# Side-chain swaps in an antibody Fv against a DUF3501 family protein

The target is a DUF3501 family protein from Pseudomonadota, possibly a single domain of it. The site is a largely helical surface, rich in charged side chains, together with a strand and some loop residues.

Target sequence: MNTTTNKLTPQSLWTLEHYAKVRNKFREEMIKHKKNRMVRLGENLTLHFEDVETIKYQVQEILRIEKTFEEEGILEELEAYNPLIPDGSNFKCTMMIEYPNE

Starting Fv: VH: QVQLVQSGAEVKKPGASVKVSCKASGYSSAPHLNHWVRQAPGQGLEWMGYINSKLARTKYAQNFQDRVTMTRDTSISTAYMELSRLRSDDTAVYYCARIYVIYETGSMQYWGQGTTVTVSS VL: DIVMSQSPSSLSASVGDRVTITCKSSQSLEYKDNGDQLLAWYQQKPGKSPKLLIYWAPSLQSGVPDRFSGSGSGTDFTLTISSLQPEDFATYYCQQFFEGYTFGQGTKLEIK

A model of the two together, with the target as the first chain:
Amino acid sequence: MNTTTNKLTPQSLWTLEHYAKVRNKFREEMIKHKKNRMVRLGENLTLHFEDVETIKYQVQEILRIEKTFEEEGILEELEAYNPLIPDGSNFKCTMMIEYPNE
Amino acid sequence: QVQLVQSGAEVKKPGASVKVSCKASGYSSAPHLNHWVRQAPGQGLEWMGYINSKLARTKYAQNFQDRVTMTRDTSISTAYMELSRLRSDDTAVYYCARIYVIYETGSMQYWGQGTTVTVSS
Amino acid sequence: DIVMSQSPSSLSASVGDRVTITCKSSQSLEYKDNGDQLLAWYQQKPGKSPKLLIYWAPSLQSGVPDRFSGSGSGTDFTLTISSLQPEDFATYYCQQFFEGYTFGQGTKLEIK
């Protein structure tokens, strides 16, 4: 278990130019990584457990999609995404819940 | 997994505005881009723009830049598209669609049912 | 603006046929020379919302039958249905997401 804080900084990220060069390999690794972090509970609930790597991927992707290269914009995305990273004493997940009948 | 439910059909006069809503059913904490795409009768799909769910940052297609406003209310998982100064050629079905970053596609996987907007004099 | 042109605008084919639809963009859709092609294909049946079939030019969306395949790079892209089924009657759209999210004008596929 890491320290009580795991946060991404601008230095944690690739530039958009560098990300473009490594993206295909990173996506392939992330697909494998995510398989170990997805839990399906019946028909109605899927949990995607987040960690620093899954959040880094999401940040790199949204920065690429929006073409955000300036530090202020990068910091805004990091501020929005960093709270989704577990702090060593919790779990963070993205979930989908329908009305239960399971 | 995510169902997008849009507001009901609208009939408007030229010069009016219309505001269409798009609400995700169920629960999702995932960051996303909420897109709007319209389709005139017998025509193809036309992208209008998107709003970033986390930052409310928008990007509009050039043809709509002057007339469209996209907003969202994250507390009720709802996005809105308002189109002003309506003309008869704005008659179309308006779809919302979402790109969730956690999926590898980078593409519009989830679509609302569409909202018919009719503009007639 | 990136212009997307599909051909043909419509076609008729029989169950079991191999069908090919092309899409051309007015500029390269390759992201920063890294090989990623920022192109998707959608299927839309009458009265229904569009459905994602293919993303990143060749990648098959989960749940889409493997008779659908995509190929191409740069400015020229192809959607192929290897053995046409009755449920494949629909209109097909390509879409670039290199700059904005522009759709092609659509290709209507009729089953005979």

All structures and outcomes here come from computation, and none has been measured in an experiment. Numbering runs sequentially along each chain and follows no antibody scheme.

In the starting model, CDR-H1 lies along target M95 to I97, CDR-H2 faces the acidic target residues E66, E76 and E77, and CDR-H3 reaches target Q58 and I62. The light chain covers the region around target A20, R23 and K67. Each mutant is built on and compared with the baseline, meaning the best design so far.

## CDR-H2 and CDR-L1 along the helices

The first swap is heavy-chain L55S, in CDR-H2. The predicted interaction between the target and this mutant benefits. Leucine rests against target E76 and E77, whereas serine hydrogen-bonds to E77. A small polar residue plausibly suits this acidic surface, but other contacts shift too: heavy-chain E104 gains a salt bridge to target R27, and heavy-chain I102 loses a backbone hydrogen bond to target K34. The gain therefore need not come from the serine's own bond. L55S is carried forward.

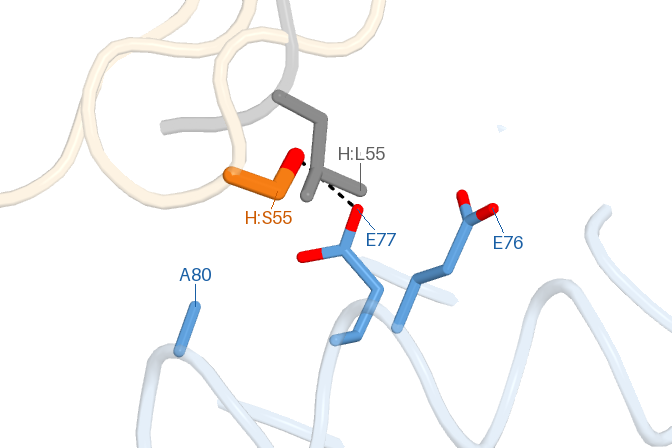
Heavy-chain L55S, with the old side chain in gray, the new one in orange and target E76, E77 and A80 in blue. Dashes in these pictures mark polar contacts in a single prediction; the discussion ignores those that don't recur across predictions.

Next is light-chain D33Y, in CDR-L1. Against the target, this mutant is predicted to perform better than the baseline. Aspartate has no lasting partner, while tyrosine lies against target L16 and E17. The ring probably helps by covering helix surface, and the swap also removes a negative charge near a target glutamate. D33Y joins the baseline.

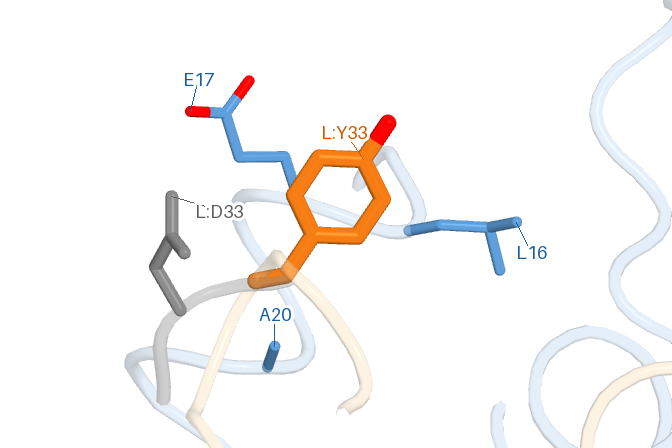
Light-chain D33Y beside target L16, E17 and A20.

Heavy-chain S55N puts an amide in CDR-H2. Modelled binding by this mutant resembles that of the baseline. Asparagine hydrogen-bonds to target E77 just as serine does, so the two polar residues appear interchangeable here. Serine stays.

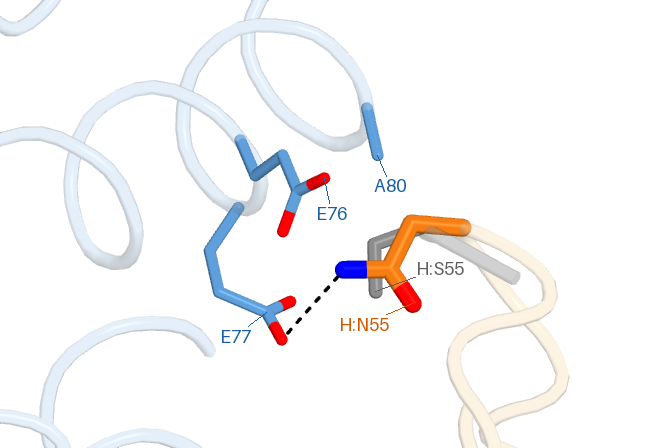
Heavy-chain S55N with target E76, E77 and A80.

Light-chain Y31F removes a hydroxyl from CDR-L1. In the prediction, this mutant seems to bind less strongly than the baseline. Tyrosine only grazes target L16 and A20, and phenylalanine grazes A20 alone. The hydroxyl may support the loop or a passing polar interaction, but such faint contacts do not explain the loss.

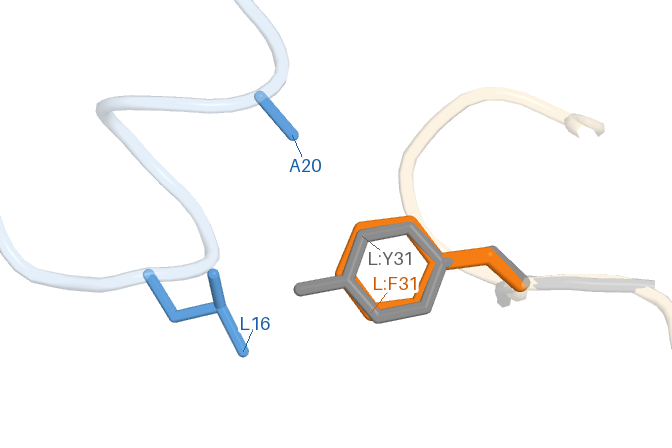
Light-chain Y31F near target L16 and A20.

## The target surface from Q58 to Y81

Heavy-chain P31W brings a large ring into CDR-H1. The computed interaction with the target suffers. Proline sits against target Y81, and tryptophan keeps that contact while adding Q58. However, heavy-chain A30 parts from target M96, heavy-chain V101 from target I62, and heavy-chain Y103 from target E98. The extra bulk, or the loss of proline's rigidity, may unsettle the surrounding loops.

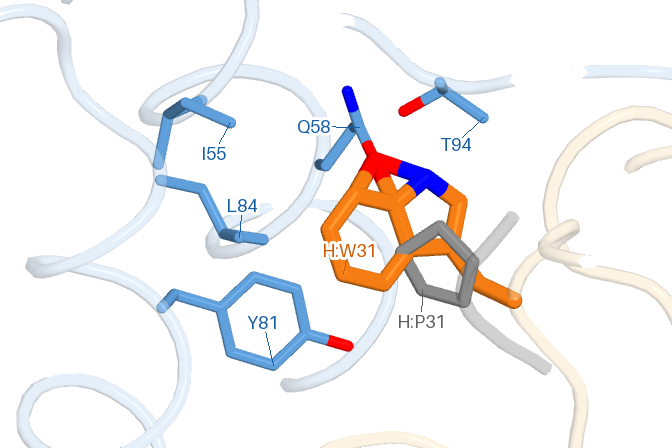
Heavy-chain P31W among target I55, Q58, Y81, L84 and T94.

Light-chain L38A shortens a CDR-L1 side chain. This mutant is expected to perform worse against the target than the baseline. Leucine merely brushes target K67, and alanine makes no consistent contact. Among several shifts elsewhere, light-chain Y33 leaves target L16 and heavy-chain V101 leaves target I62. The leucine may act mainly as a support for neighbouring loops.

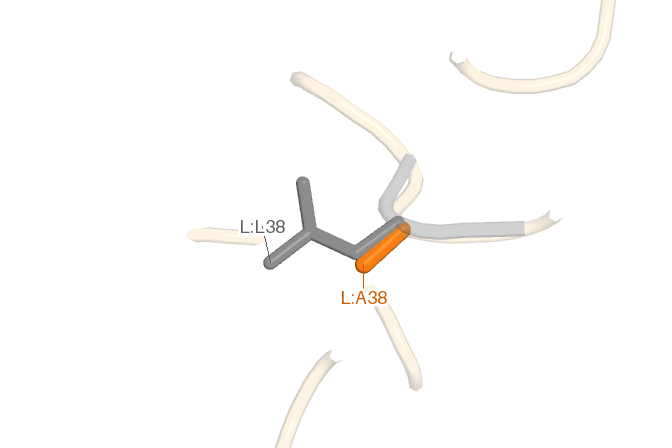
Light-chain L38A, with the old binder overlaid on the new pose and no target residue near enough to draw.

Heavy-chain L33K places a positive charge in CDR-H1. Predicted binding trails that of the baseline by a wide margin. Both side chains lie against target I62 and E66, but lysine forms no salt bridge with E66, and heavy-chain R57 loses its own bridge to that glutamate. The likely cost is a partly buried charge beside the hydrophobic target I62. A nearby acid does not guarantee that a lysine will pair with it.

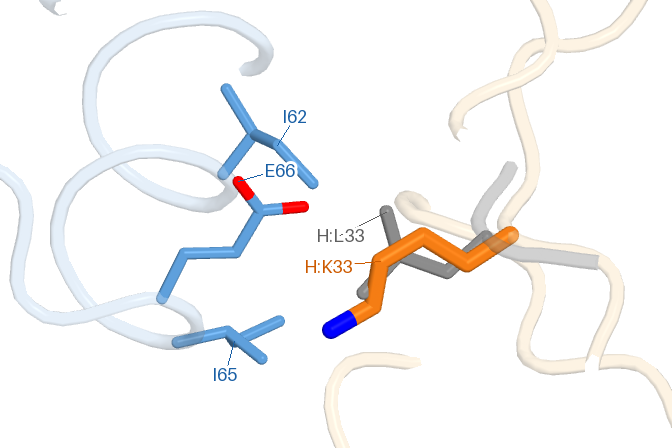
Heavy-chain L33K with target I62, I65 and E66.

Heavy-chain S55I makes this CDR-H2 position hydrophobic again. The mutant appears, as modelled, to bind about as strongly as the baseline. Isoleucine gives up the hydrogen bond to target E77 and leans on E76 and E77, much as the original leucine does. Since serine, asparagine and isoleucine rank alike, that bond is evidently dispensable, and the local contacts leave leucine's disadvantage unexplained. The baseline keeps serine.

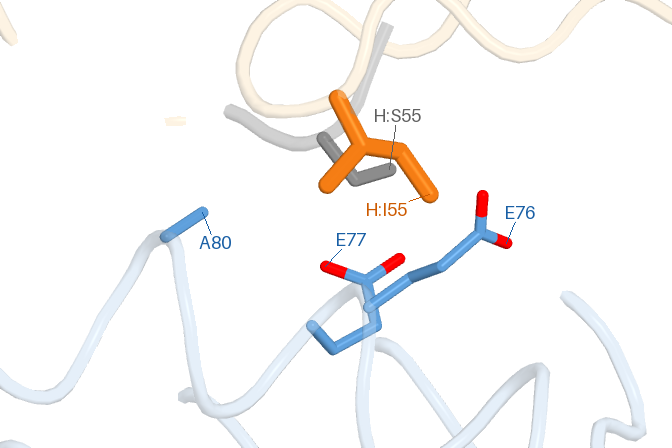
Heavy-chain S55I facing target E76, E77 and A80.

## The light-chain loops and the target strand

Light-chain Y33E replaces a CDR-L1 ring with an acid. The modelled interaction between the target and this mutant suffers. Tyrosine covers target L16 and E17, whereas glutamate meets E17 and A20 and leaves L16. Lost hydrophobic contact and repulsion from target E17 are both plausible causes, consistent with aspartate also ranking below tyrosine here.

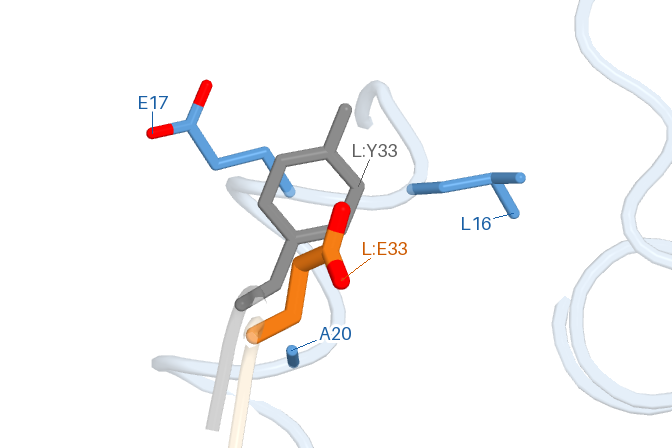
Light-chain Y33E next to target L16, E17 and A20.

Light-chain F97Y adds a hydroxyl in CDR-L3. Against the target, its predicted performance is on par with the baseline. Either residue hydrogen-bonds to target K67 through its own backbone, which probably explains why a change at the tip of the ring matters little. The swap is not kept.

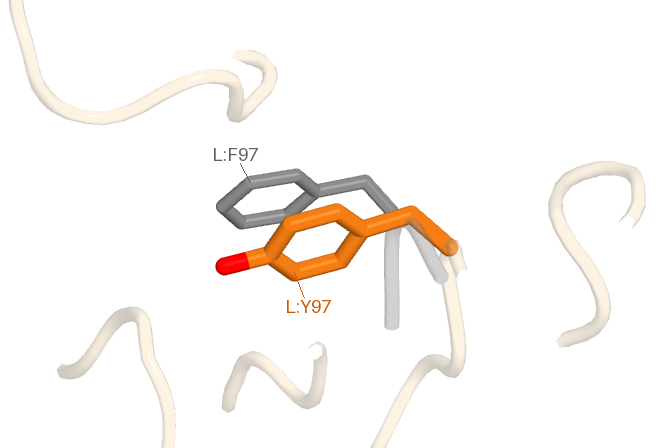
Light-chain F97Y, with no target residue close enough to be shown.

Heavy-chain S28Q lengthens a polar residue in CDR-H1. Computed binding resembles that of the baseline. Serine hydrogen-bonds to the backbone of target M95, while glutamine reaches along the strand to bond with the backbone of I97 and rest against that residue. This looks like an even trade, and serine remains.

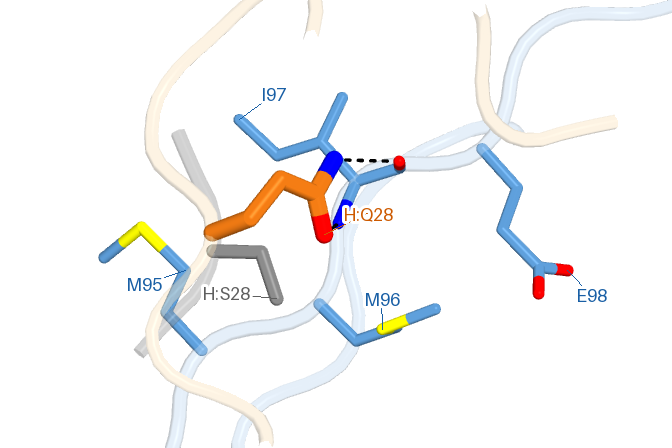
Heavy-chain S28Q alongside target M95, M96, I97 and E98.

Light-chain Y31H puts a smaller, more polar ring in CDR-L1. This mutant is predicted to bind far less strongly than the baseline. Of tyrosine's glancing contacts with target L16 and A20, histidine retains only A20, and nearby light-chain Y33 moves from target L16 to A20. With phenylalanine also falling short, tyrosine may be helping to shape the loop, though the contacts do not account for so large a drop.

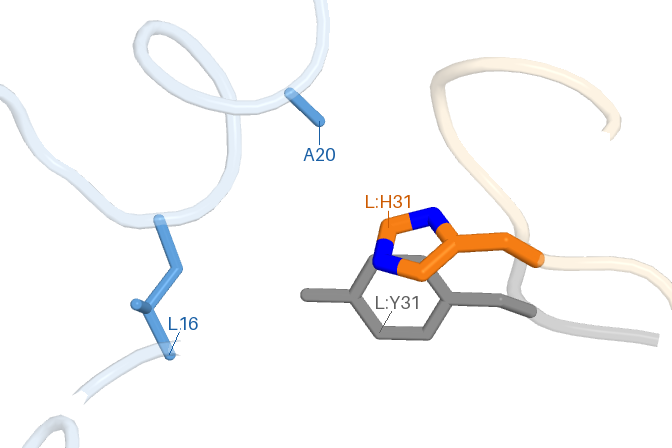
Light-chain Y31H with target L16 and A20.

## CDR-H3 and CDR-H2 on the helical face

Heavy-chain E104M removes a charge from CDR-H3. The predicted interaction with the target suffers greatly. Glutamate lies along target R27 and forms a salt bridge with it. Methionine touches target R27, I31 and Y57 but cannot pair with the arginine's charge. The broader nonpolar contact is apparently a poor substitute for the ion pair.

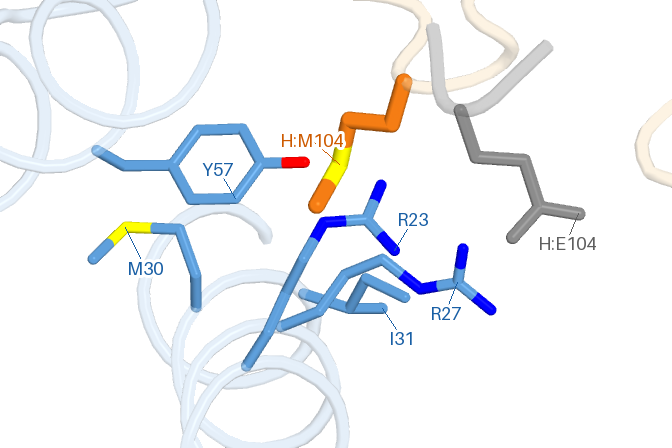
Heavy-chain E104M among target R23, R27, M30, I31 and Y57.

Heavy-chain V101Y enlarges another CDR-H3 residue. Against the target, this mutant is computed to perform far worse than the baseline. Valine nestles among target Q58, E61 and I62, but with tyrosine the complex cannot be modelled reliably, so no new contacts can be described. The space may simply be too tight for a ring.

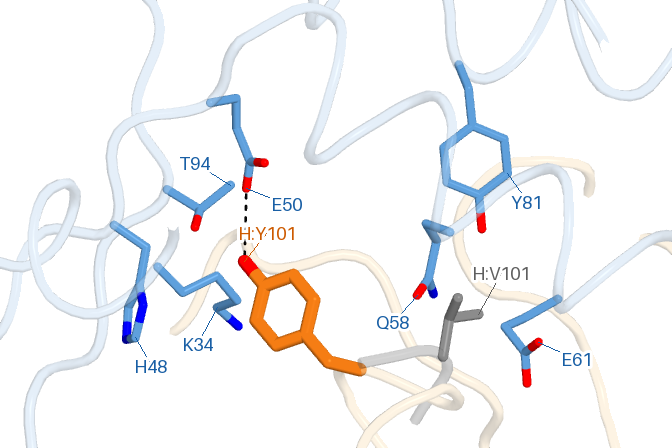
Heavy-chain V101Y with nearby target residues including Q58, E61 and Y81.

Heavy-chain N52W introduces an indole into CDR-H2. Expected binding is similar to that of the baseline. Asparagine hydrogen-bonds to target E66 and E77. Tryptophan keeps a bond to E66 and spreads over target I62, I65 and E66, while heavy-chain L33 loses its contacts with I62 and E66. The ring seems largely to take over surface that is already covered, and it is not carried forward.

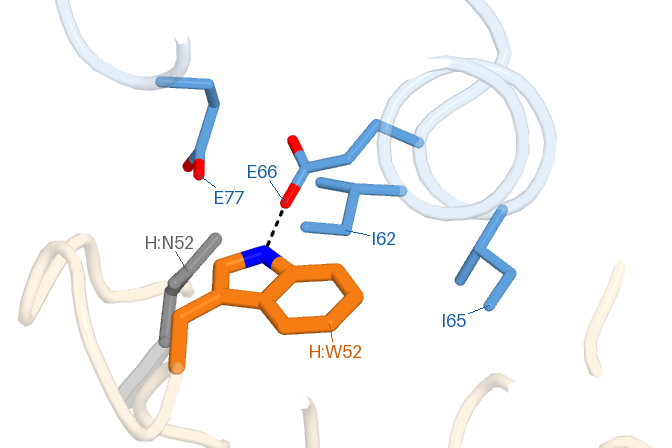
Heavy-chain N52W beside target I62, I65, E66 and E77.

Heavy-chain V101H places an imidazole in CDR-H3. The prediction suggests that this mutant binds much less strongly than the baseline. Where valine fits against target Q58, E61 and I62, histidine yields no trustworthy arrangement of the complex. Two different rings now give the same result, which points to a need for a compact nonpolar residue.

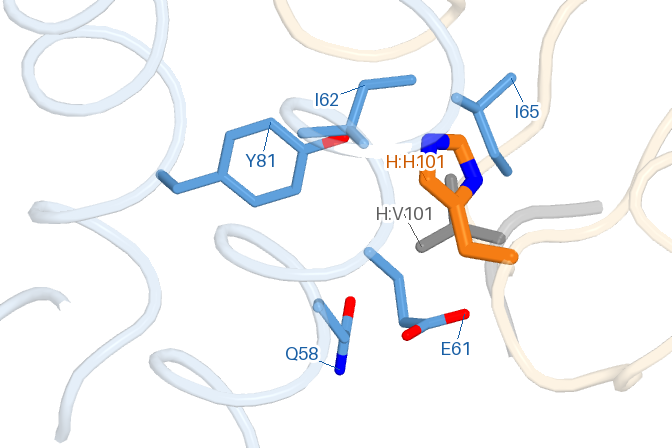
Heavy-chain V101H with target Q58, E61, I62, I65 and Y81.

Heavy-chain K54E reverses a charge in CDR-H2. The computed interaction with the target is essentially unaffected. Both residues lean against target Y81, and neither forms a salt bridge. The contact probably relies on the aliphatic stem they share. Lysine stays.

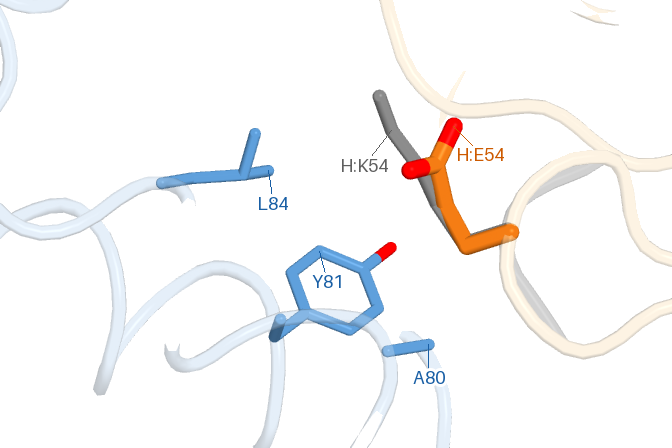
Heavy-chain K54E near target A80, Y81 and L84.

Heavy-chain G106D adds an acid to CDR-H3. Against the target, this mutant is predicted to perform better than the baseline. Glycine has no persistent contact, whereas aspartate forms a salt bridge with target R64. Heavy-chain S55 and R57 also settle against target E77, while hydrogen bonds to target E98 and Y99 are lost. The new ion pair is the most direct explanation for the gain, and G106D is kept.

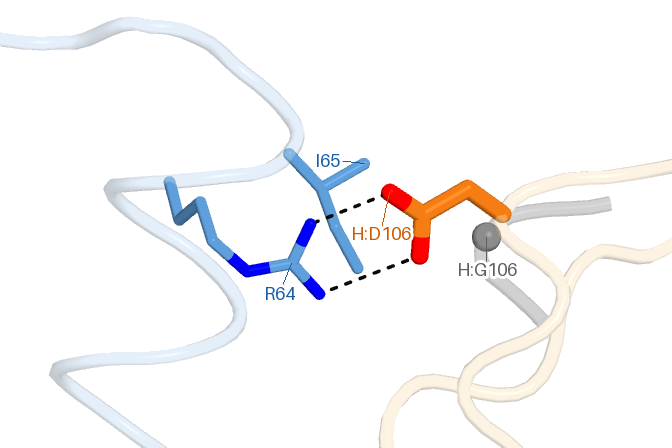
Heavy-chain G106D with target R64 and I65.

## The whole interface

The best design overall carries heavy-chain L55S/G106D and light-chain D33Y. Its predicted binding is far better than that of the starting Fv, and its interface is modelled with confidence.

Final Fv: VH: QVQLVQSGAEVKKPGASVKVSCKASGYSSAPHLNHWVRQAPGQGLEWMGYINSKSARTKYAQNFQDRVTMTRDTSISTAYMELSRLRSDDTAVYYCARIYVIYETDSMQYWGQGTTVTVSS VL: DIVMSQSPSSLSASVGDRVTITCKSSQSLEYKYNGDQLLAWYQQKPGKSPKLLIYWAPSLQSGVPDRFSGSGSGTDFTLTISSLQPEDFATYYCQQFFEGYTFGQGTKLEIK

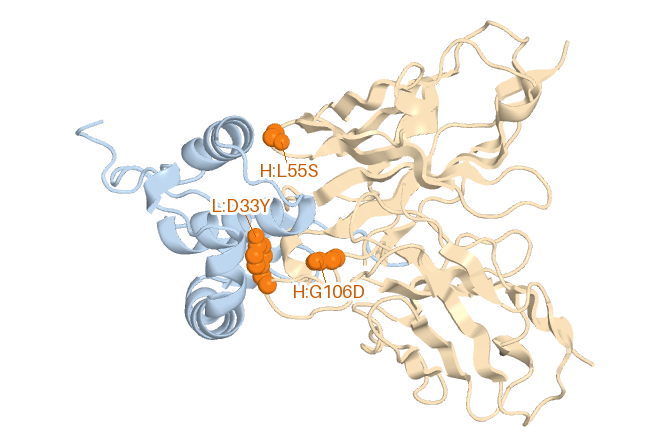
The final complex, with the target in pale blue, the binder in pale orange and the side chains that differ from the start as orange spheres.

For this target, the predictions favor acids in CDR-H3 that pair with arginines: heavy-chain E104 with target R27, and heavy-chain D106 with target R64. Against the target helix bearing E61 and I62, they favor modest aliphatic side chains, heavy-chain V101 and L33, with heavy-chain P31 beside target Y81. In CDR-L1, they prefer light-chain Y33 over target L16 and E17, and they favor keeping light-chain Y31 and L38 despite little direct contact.

There is more latitude at heavy-chain 28, 52 and 54 and light-chain 97, each of which accepts the one alternative tried. At heavy-chain 55, serine, asparagine and isoleucine serve about equally, with leucine behind.

The largest predicted penalties, and so the main things to avoid, are a ring at heavy-chain 101, lysine at heavy-chain 33, methionine in place of the acid at heavy-chain 104 and histidine at light-chain 31. The predictions also disfavor an acid at light-chain 33, tryptophan at heavy-chain 31, phenylalanine at light-chain 31 and alanine at light-chain 38.